Q: The target is a bacterial integron gene cassette protein: MRNLYTKSLEADIRQACNAAGASEPERNRDGILETTLADGETTVVIVPDEALRLVFKQDGKVTGTAALTGHMASPVMIALLLENANI

The starting nanobody, numbered sequentially, is: QVQLVESGGGLVQAGGSLRLACIASGRTSSIIIMAWFRQAPGKEREFVAAIVWSNDKTYYGESVKGRFTISRDNAKNTVYLQMNRLKPEDTAVYFCAAIVNPGDGDFPFNLEFFWGQGTQVTVSS

Computed backbone of the complex, before any changes:
Amino acid sequence: MRNLYTKSLEADIRQACNAAGASEPERNRDGILETTLADGETTVVIVPDEALRLVFKQDGKVTGTAALTGHMASPVMIALLLENANI
Amino acid sequence: QVQLVESGGGLVQAGGSLRLACIASGRTSSIIIMAWFRQAPGKEREFVAAIVWSNDKTYYGESVKGRFTISRDNAKNTVYLQMNRLKPEDTAVYFCAAIVNPGDGDFPFNLEFFWGQGTQVTVSS
Repeated sequence: MRNLYTKSLEADIRQACNAAGASEPERNRDGILETTLADGETTVVIVPDEALRLVFKQDGKVTGTAALTGHMASPVMIALLLENANI
Repeated sequence: QVQLVESGGGLVQAGGSLRLACIASGRTSSIIIMAWFRQAPGKEREFVAAIVWSNDKTYYGESVKGRFTISRDNAKNTVYLQMNRLKPEDTAVYFCAAIVNPGDGDFPFNLEFFWGQGTQVTVSS
């Protein structure tokens, strides 16, 4: 399977998760990175399509989304959204 | 919808200061984050600073940290960018952005981005 993330994008995602206090991201069966937020209840699926899409889930249900274009997908922006998306 | 209007751009000498403002109108109660981005000629738009509306937590791009300050006026739906010790490398069109949660029913939130038209900042050496 081809890597779904560029090296730099994956590094940015890992840096953002660390900065936001989320778990170290791990690939699911589809090769897509997932992390658990600091609340221990929210899982975020980080989908790498034309925009980086964050899909927030609690108890297996989607609770929200955010989409970033490539220039918005910096580590700071990703961390900011992971920390603040549900307020 | 949210509309954003930037102001305060201009020509300034290196070492100088400028203060940008961004006034939000429309459905402003749905704003959760206000931000500044910039785009220099031939480059991609890059993050500059953001402020979280509920608690005033601030975030900065590494290249501007310590020189730029984002703030807001609670009464005016306005966010400011104070830019100090400006360098020629800061020359860019500065864009205001709002990150909103419209709350329209499918999920608890679905974040959307709205952009201003930009204001030019030129820093001469």

A: The structures and binding effects described here may be plausible, but all are computed, not measured.

Q: The first trial puts I99L and F113P into the binder's CDR3. What happens?

A: Predicted affinity is higher, and this becomes the running best. I99 touched only the target's L81, whereas leucine also reaches L68 and M72. Proline trades phenylalanine's contacts with target L68 and M77 for A67 and T69, and binder L111 gains a backbone hydrogen bond to target A67. The pair may seat the loop better along that strand.

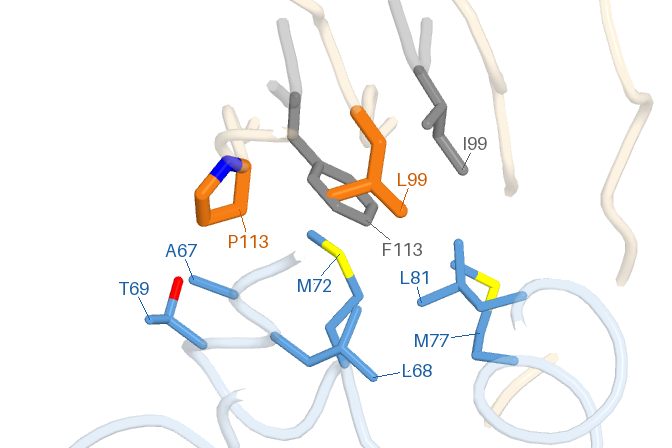
I99L and F113P near target A67, L68, M72 and L81, with old side chains gray, new ones orange and target residues blue. These views use one predicted model apiece and draw its polar contacts as dashes; only those that persist from model to model count as bonds in the text.

Q: What about Y59L, F107H and F109A?

A: This variant is far less likely to bind, by the model. In CDR2, leucine cannot make tyrosine's hydrogen bonds to target E83 and N84. H107 loses hold of the target strand from V62 to T65, while A109 keeps its backbone bond to target T65 but no longer reaches F56.

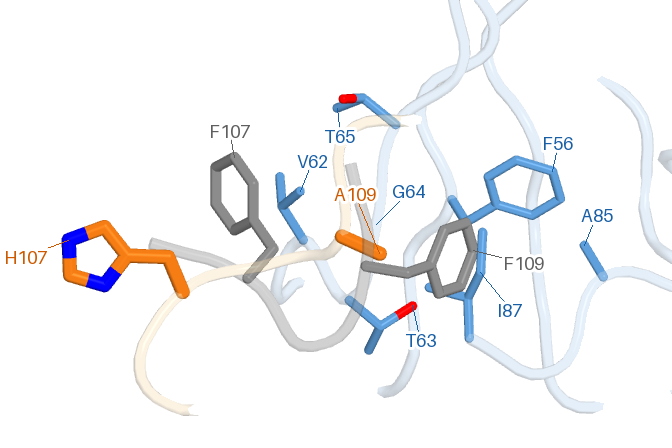
F109A and F107H beside target F56 and V62 to T65.

Q: And F107Q, P113Y and F114L?

A: They lower predicted affinity. Q107 retains only T63 of the target strand, and position 114 had little contact to lose. Y113 lies against target L68, M72 and M77 while binder L99 loses the first two, suggesting that the ring competes with leucine for one patch.

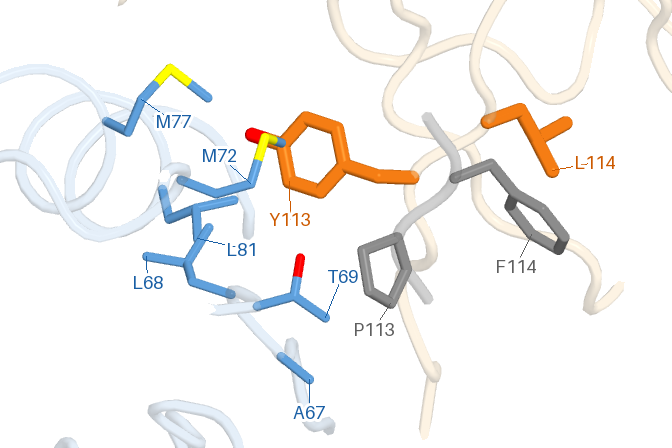
P113Y and F114L with target L68, M72 and M77.

Q: How do I32V, A35K and F109L fare?

A: By the model, binding is much less likely. The binder cannot be placed reliably, so there are no new contacts to read. A35, in CDR1, sat at the edge of target M77, where a long, charged lysine may fit poorly, and position 109 gives up the ring that met target F56.

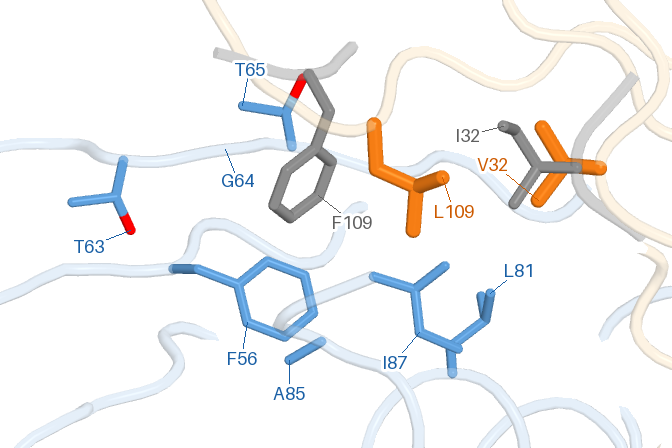
F109L and I32V with target F56, T65 and I87.

Q: What comes of V52I, Y59I and N110W?

A: Predicted affinity is far lower. Positions 52 and 59 still touch the target helix at L80, but both lose its N84, and the hydrogen bond to its E83 goes too. W110 rests on target T65 without asparagine's hydrogen bond. Nonpolar contact seems a poor replacement for these polar links.

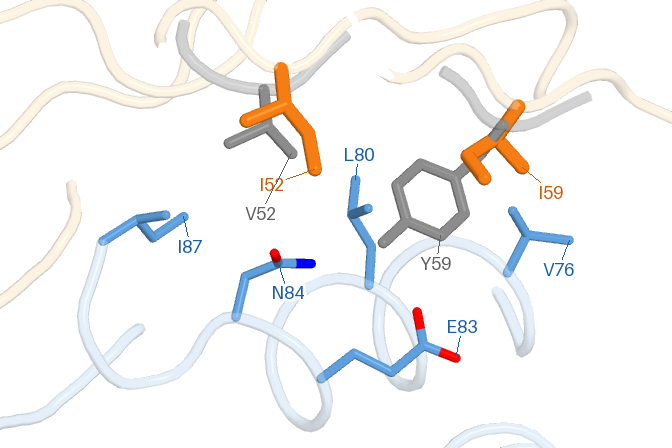
Y59I and V52I beside target V76, L80, E83 and N84.

Q: What do I32F, F107Y and N110R do?

A: They raise predicted affinity, and all three are carried forward. Position 32 in CDR1 moves from the target's terminal I87 onto L81, N84 and A85. Y107 touches less of the strand than phenylalanine did, and R110 loses the hydrogen bond to target T65. The new ring against the helix is thus a plausible cause, though it is not tested alone.

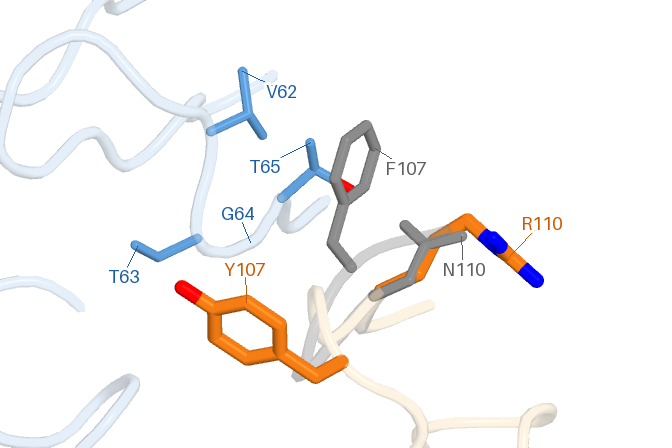
F107Y and N110R along target V62 to T65.

Q: Next are I33V, P108R and E112V. What is the result?

A: The design is more likely to bind, by the model, and becomes the running best. Proline rested on target V62 and T63. Arginine, which has a backbone NH and a long polar side chain, pairs with the backbone of target T63 and hydrogen bonds to N86. V33 keeps target L80, position 112 loses only a faint contact, and binder N55 gains a hydrogen bond to target N84.

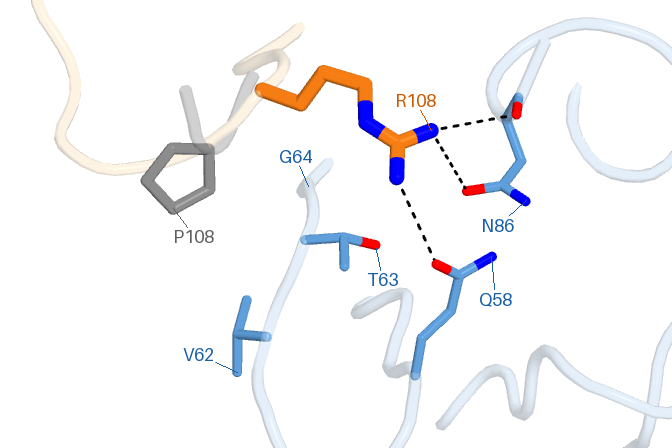
P108R with target V62, T63 and N86.

Q: How about A35G, L99R and L111I?

A: Predicted affinity drops sharply. Leucine 99 nestled against target L68, M72 and L81, but arginine only skims this hydrophobic patch, which probably disfavors its charge. I111 loses the backbone bonds to target T65 and A67, and G35 loses a glancing contact with target M77.

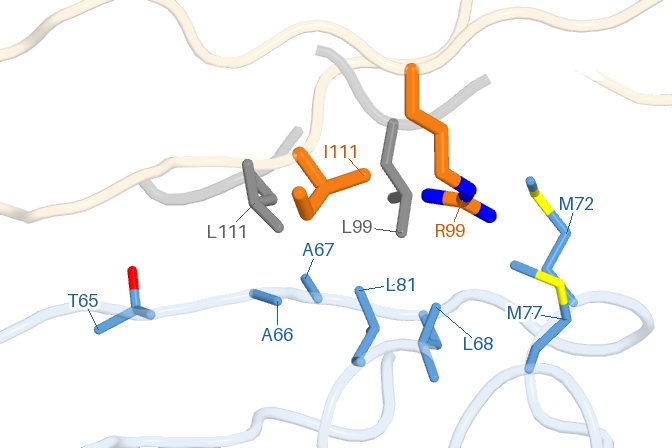
L99R and L111I near target T65 to L68, M72 and L81.

Q: And F32Y, Y107R and L111I?

A: The model makes this one far less likely to bind. Y32 hydrogen bonds to the target backbone at N84 and A85 but leaves L80 and L81, and R107 hardly meets the strand. I111 keeps its backbone bonds here, so lost packing at 32 and 107 may matter more.

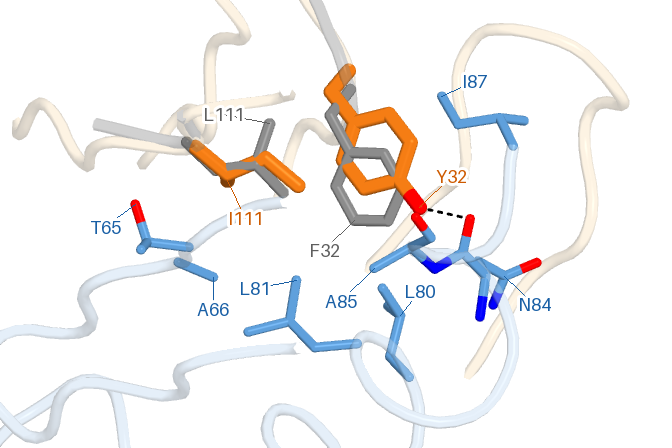
L111I and F32Y with target A66, L80, L81 and N84.

Q: What follows from A35L and F109H?

A: A much lower predicted affinity. L35 reaches target M77, but binder F37 loses that contact. H109 gives up both the packing around target F56 and the backbone bond to T65. A smaller, more polar ring seems ill suited there, though crowding at 35 could contribute.

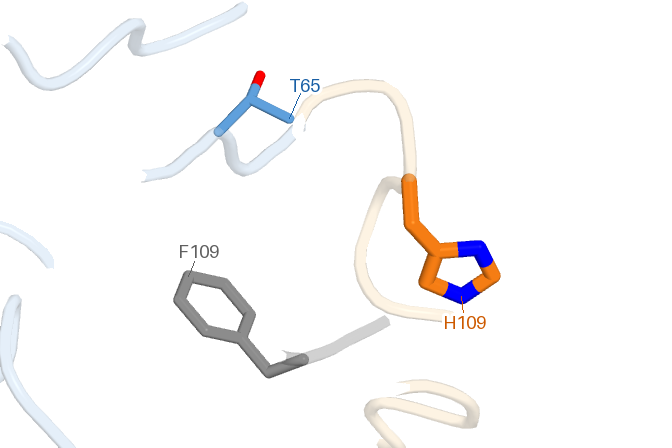
F109H beside target T65, with the old binder laid onto the new pose.

Q: What about V52I, L99M and Y107L?

A: Predicted affinity is about the same, so the running best stays. I52 keeps target L80 and N84, M99 covers leucine's patch plus target M77, and L107 still lies along target V62 to G64. These sites appear to accept other hydrophobic side chains that preserve the packing.

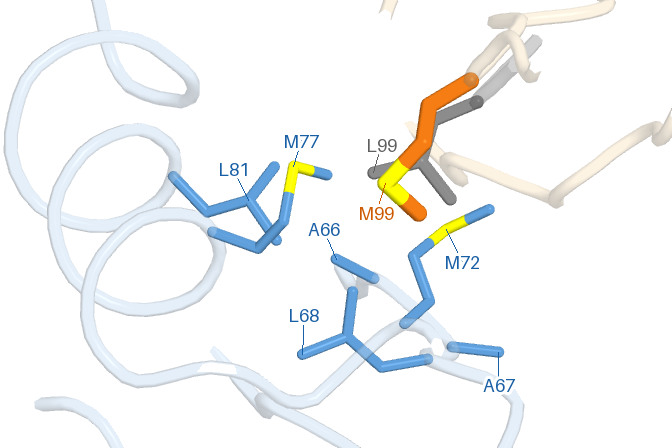
L99M among target L68, M72, M77 and L81.

Q: How does the trial with Y59P, Y107K and L111P turn out?

A: Binding is less likely, by the model. P59 loses the hydrogen bonds to target E83 and N84, and K107 has no lasting contact. P111 still touches target A66 but loses the backbone bonds to T65 and A67, consistent with proline's poor ability to pair with a strand.

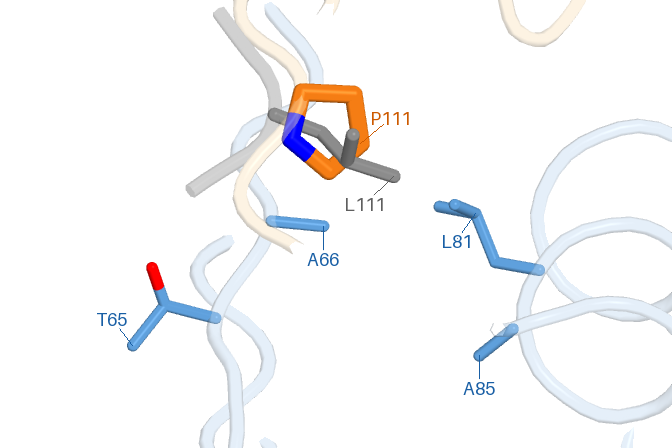
L111P near target T65, A66, L81 and A85.

Q: And Y59S, R108G and L111K?

A: This design is much less likely to bind, by the model. No dependable bound arrangement emerges, so contacts cannot explain the result. The substitutions remove side chains that met both the target helix and the strand, perhaps weakening both holds at once.

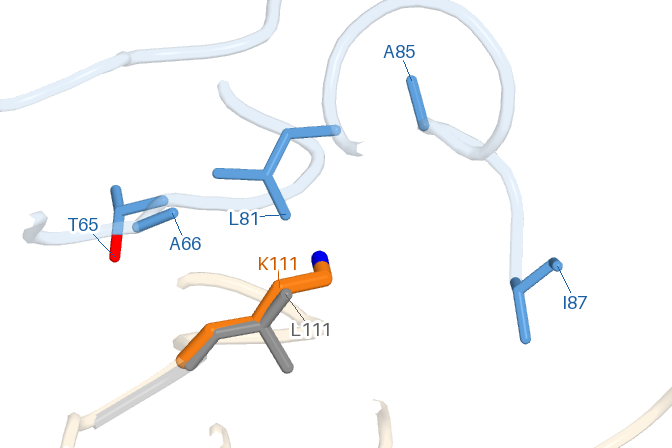
L111K with target T65, A66, L81 and A85.

Q: What happens with V52S, Y107S and R110S?

A: Predicted affinity falls a long way. S52 loses target L80 and only brushes N84, while S107 comes away from the strand. S110 gains a hydrogen bond to target T65, apparently too little to offset the surface that the small serines leave uncovered.

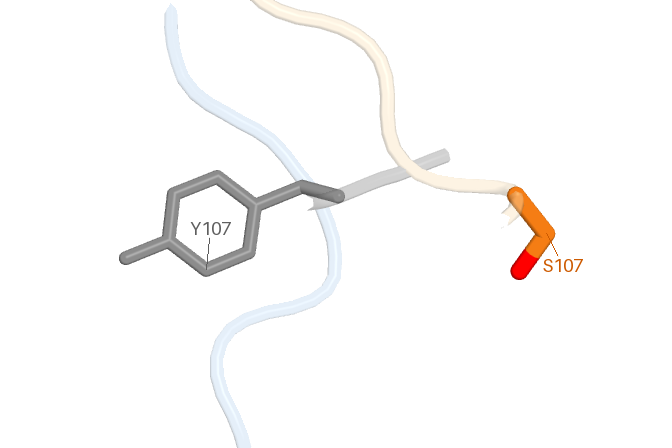
Y107S, with the old binder laid onto the new pose and no target residue near enough to draw.

Q: What do F32L and L99V give?

A: Far lower predicted affinity. L32 fails to keep phenylalanine's contacts with target L80, L81, N84 and A85, and V99 only grazes target M72, M77 and L81. Both substitutions stay hydrophobic, which suggests that reach matters as well.

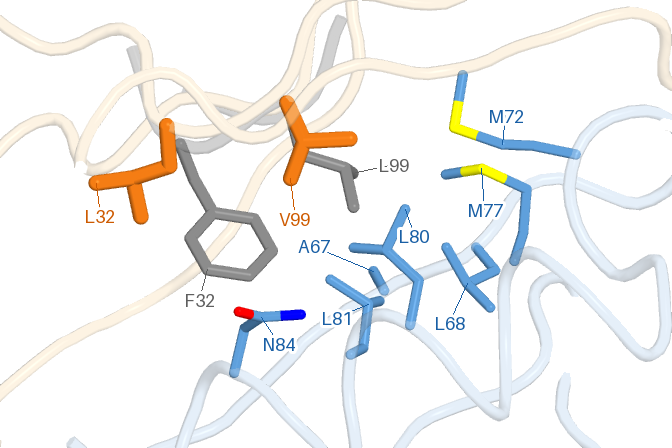
L99V and F32L near target L68, M72, L80 and L81.

Q: How about F32R, R110K and L111I?

A: By the model, the variant is less likely to bind. R32 leaves the target helix for a faint contact with its I87. K110 stays as peripheral as arginine was, and I111 keeps its backbone bonds, so losing the ring at 32 is the likeliest explanation.

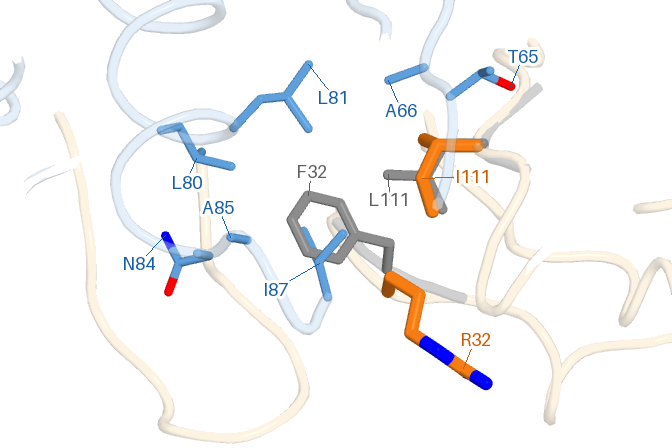
L111I and F32R with target A66, L81, N84 and I87.

Q: And Y59R with L111F?

A: Predicted affinity is essentially unchanged, and neither substitution is kept. R59 still lies against target V76 and L80, with a salt bridge to E83 in place of tyrosine's hydrogen bonds. F111 preserves the backbone pairing and also reaches target L81 and A85. Each seems able to do its predecessor's job.

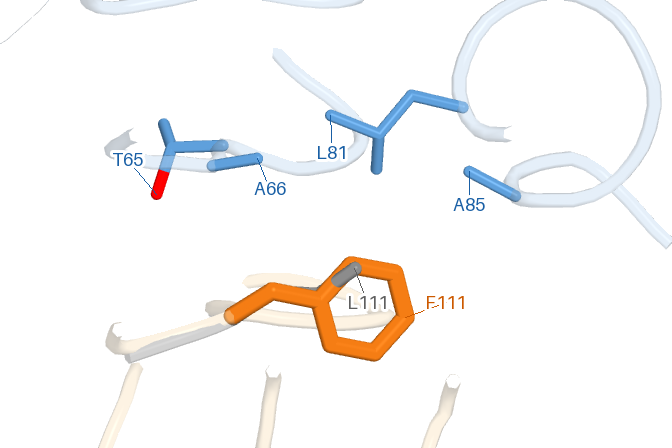
L111F beside target T65, A66, L81 and A85.

Q: Which design is best overall?

A: The one carrying I32F, I33V, L99 from I99L, F107Y, P108R, N110R, E112V and F113P. Its predicted affinity is far higher than the starting design's, and its interface is modelled with confidence. Its sequence is: QVQLVESGGGLVQAGGSLRLACIASGRTSSIFVMAWFRQAPGKEREFVAAIVWSNDKTYYGESVKGRFTISRDNAKNTVYLQMNRLKPEDTAVYFCAALVNPGDGDYRFRLVPFWGQGTQVTVSS

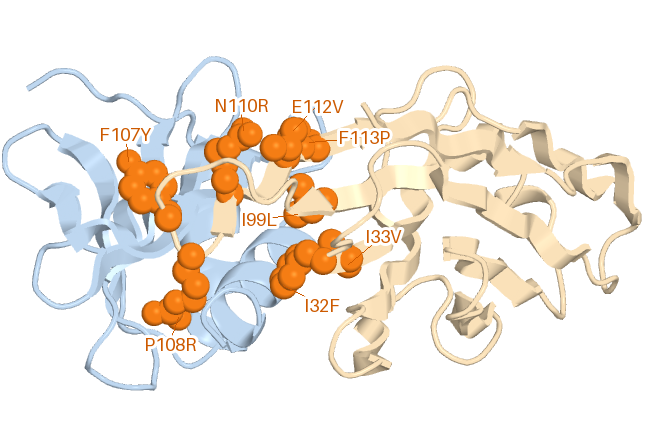
The whole final complex, with the target pale blue, the binder pale orange and side chains that differ from the start as orange spheres.

Q: What does this target want from a binder?

A: Because substitutions came in groups, individual roles are inferred. The predictions favor a CDR3 whose backbone pairs with target T63, T65 and A67 through binder positions 108, 109 and 111. They favor arginine at 108, phenylalanine at 109, leucine or phenylalanine at 111, and an aromatic residue or leucine at 107.

Against the target's hydrophobic L68, M72 and L81, they favor leucine or methionine at binder position 99, alongside proline at 113. Along the target helix, they favor phenylalanine at binder position 32, a branched hydrophobic residue at 52, and tyrosine or arginine at 59, which can both pack and bond to target E83. The binder's framework residues F37, F47 and W115 cover target M72, V76 and M77, and its K57 forms a salt bridge with target E83, but these are never varied.

The predictions disfavor designs with charge or short reach at 99, small polar or charged residues at 107, or a residue at 59 that cannot bond to target E83. They also disfavor breaking the strand pairing or replacing the binder's F32, A35 or F109.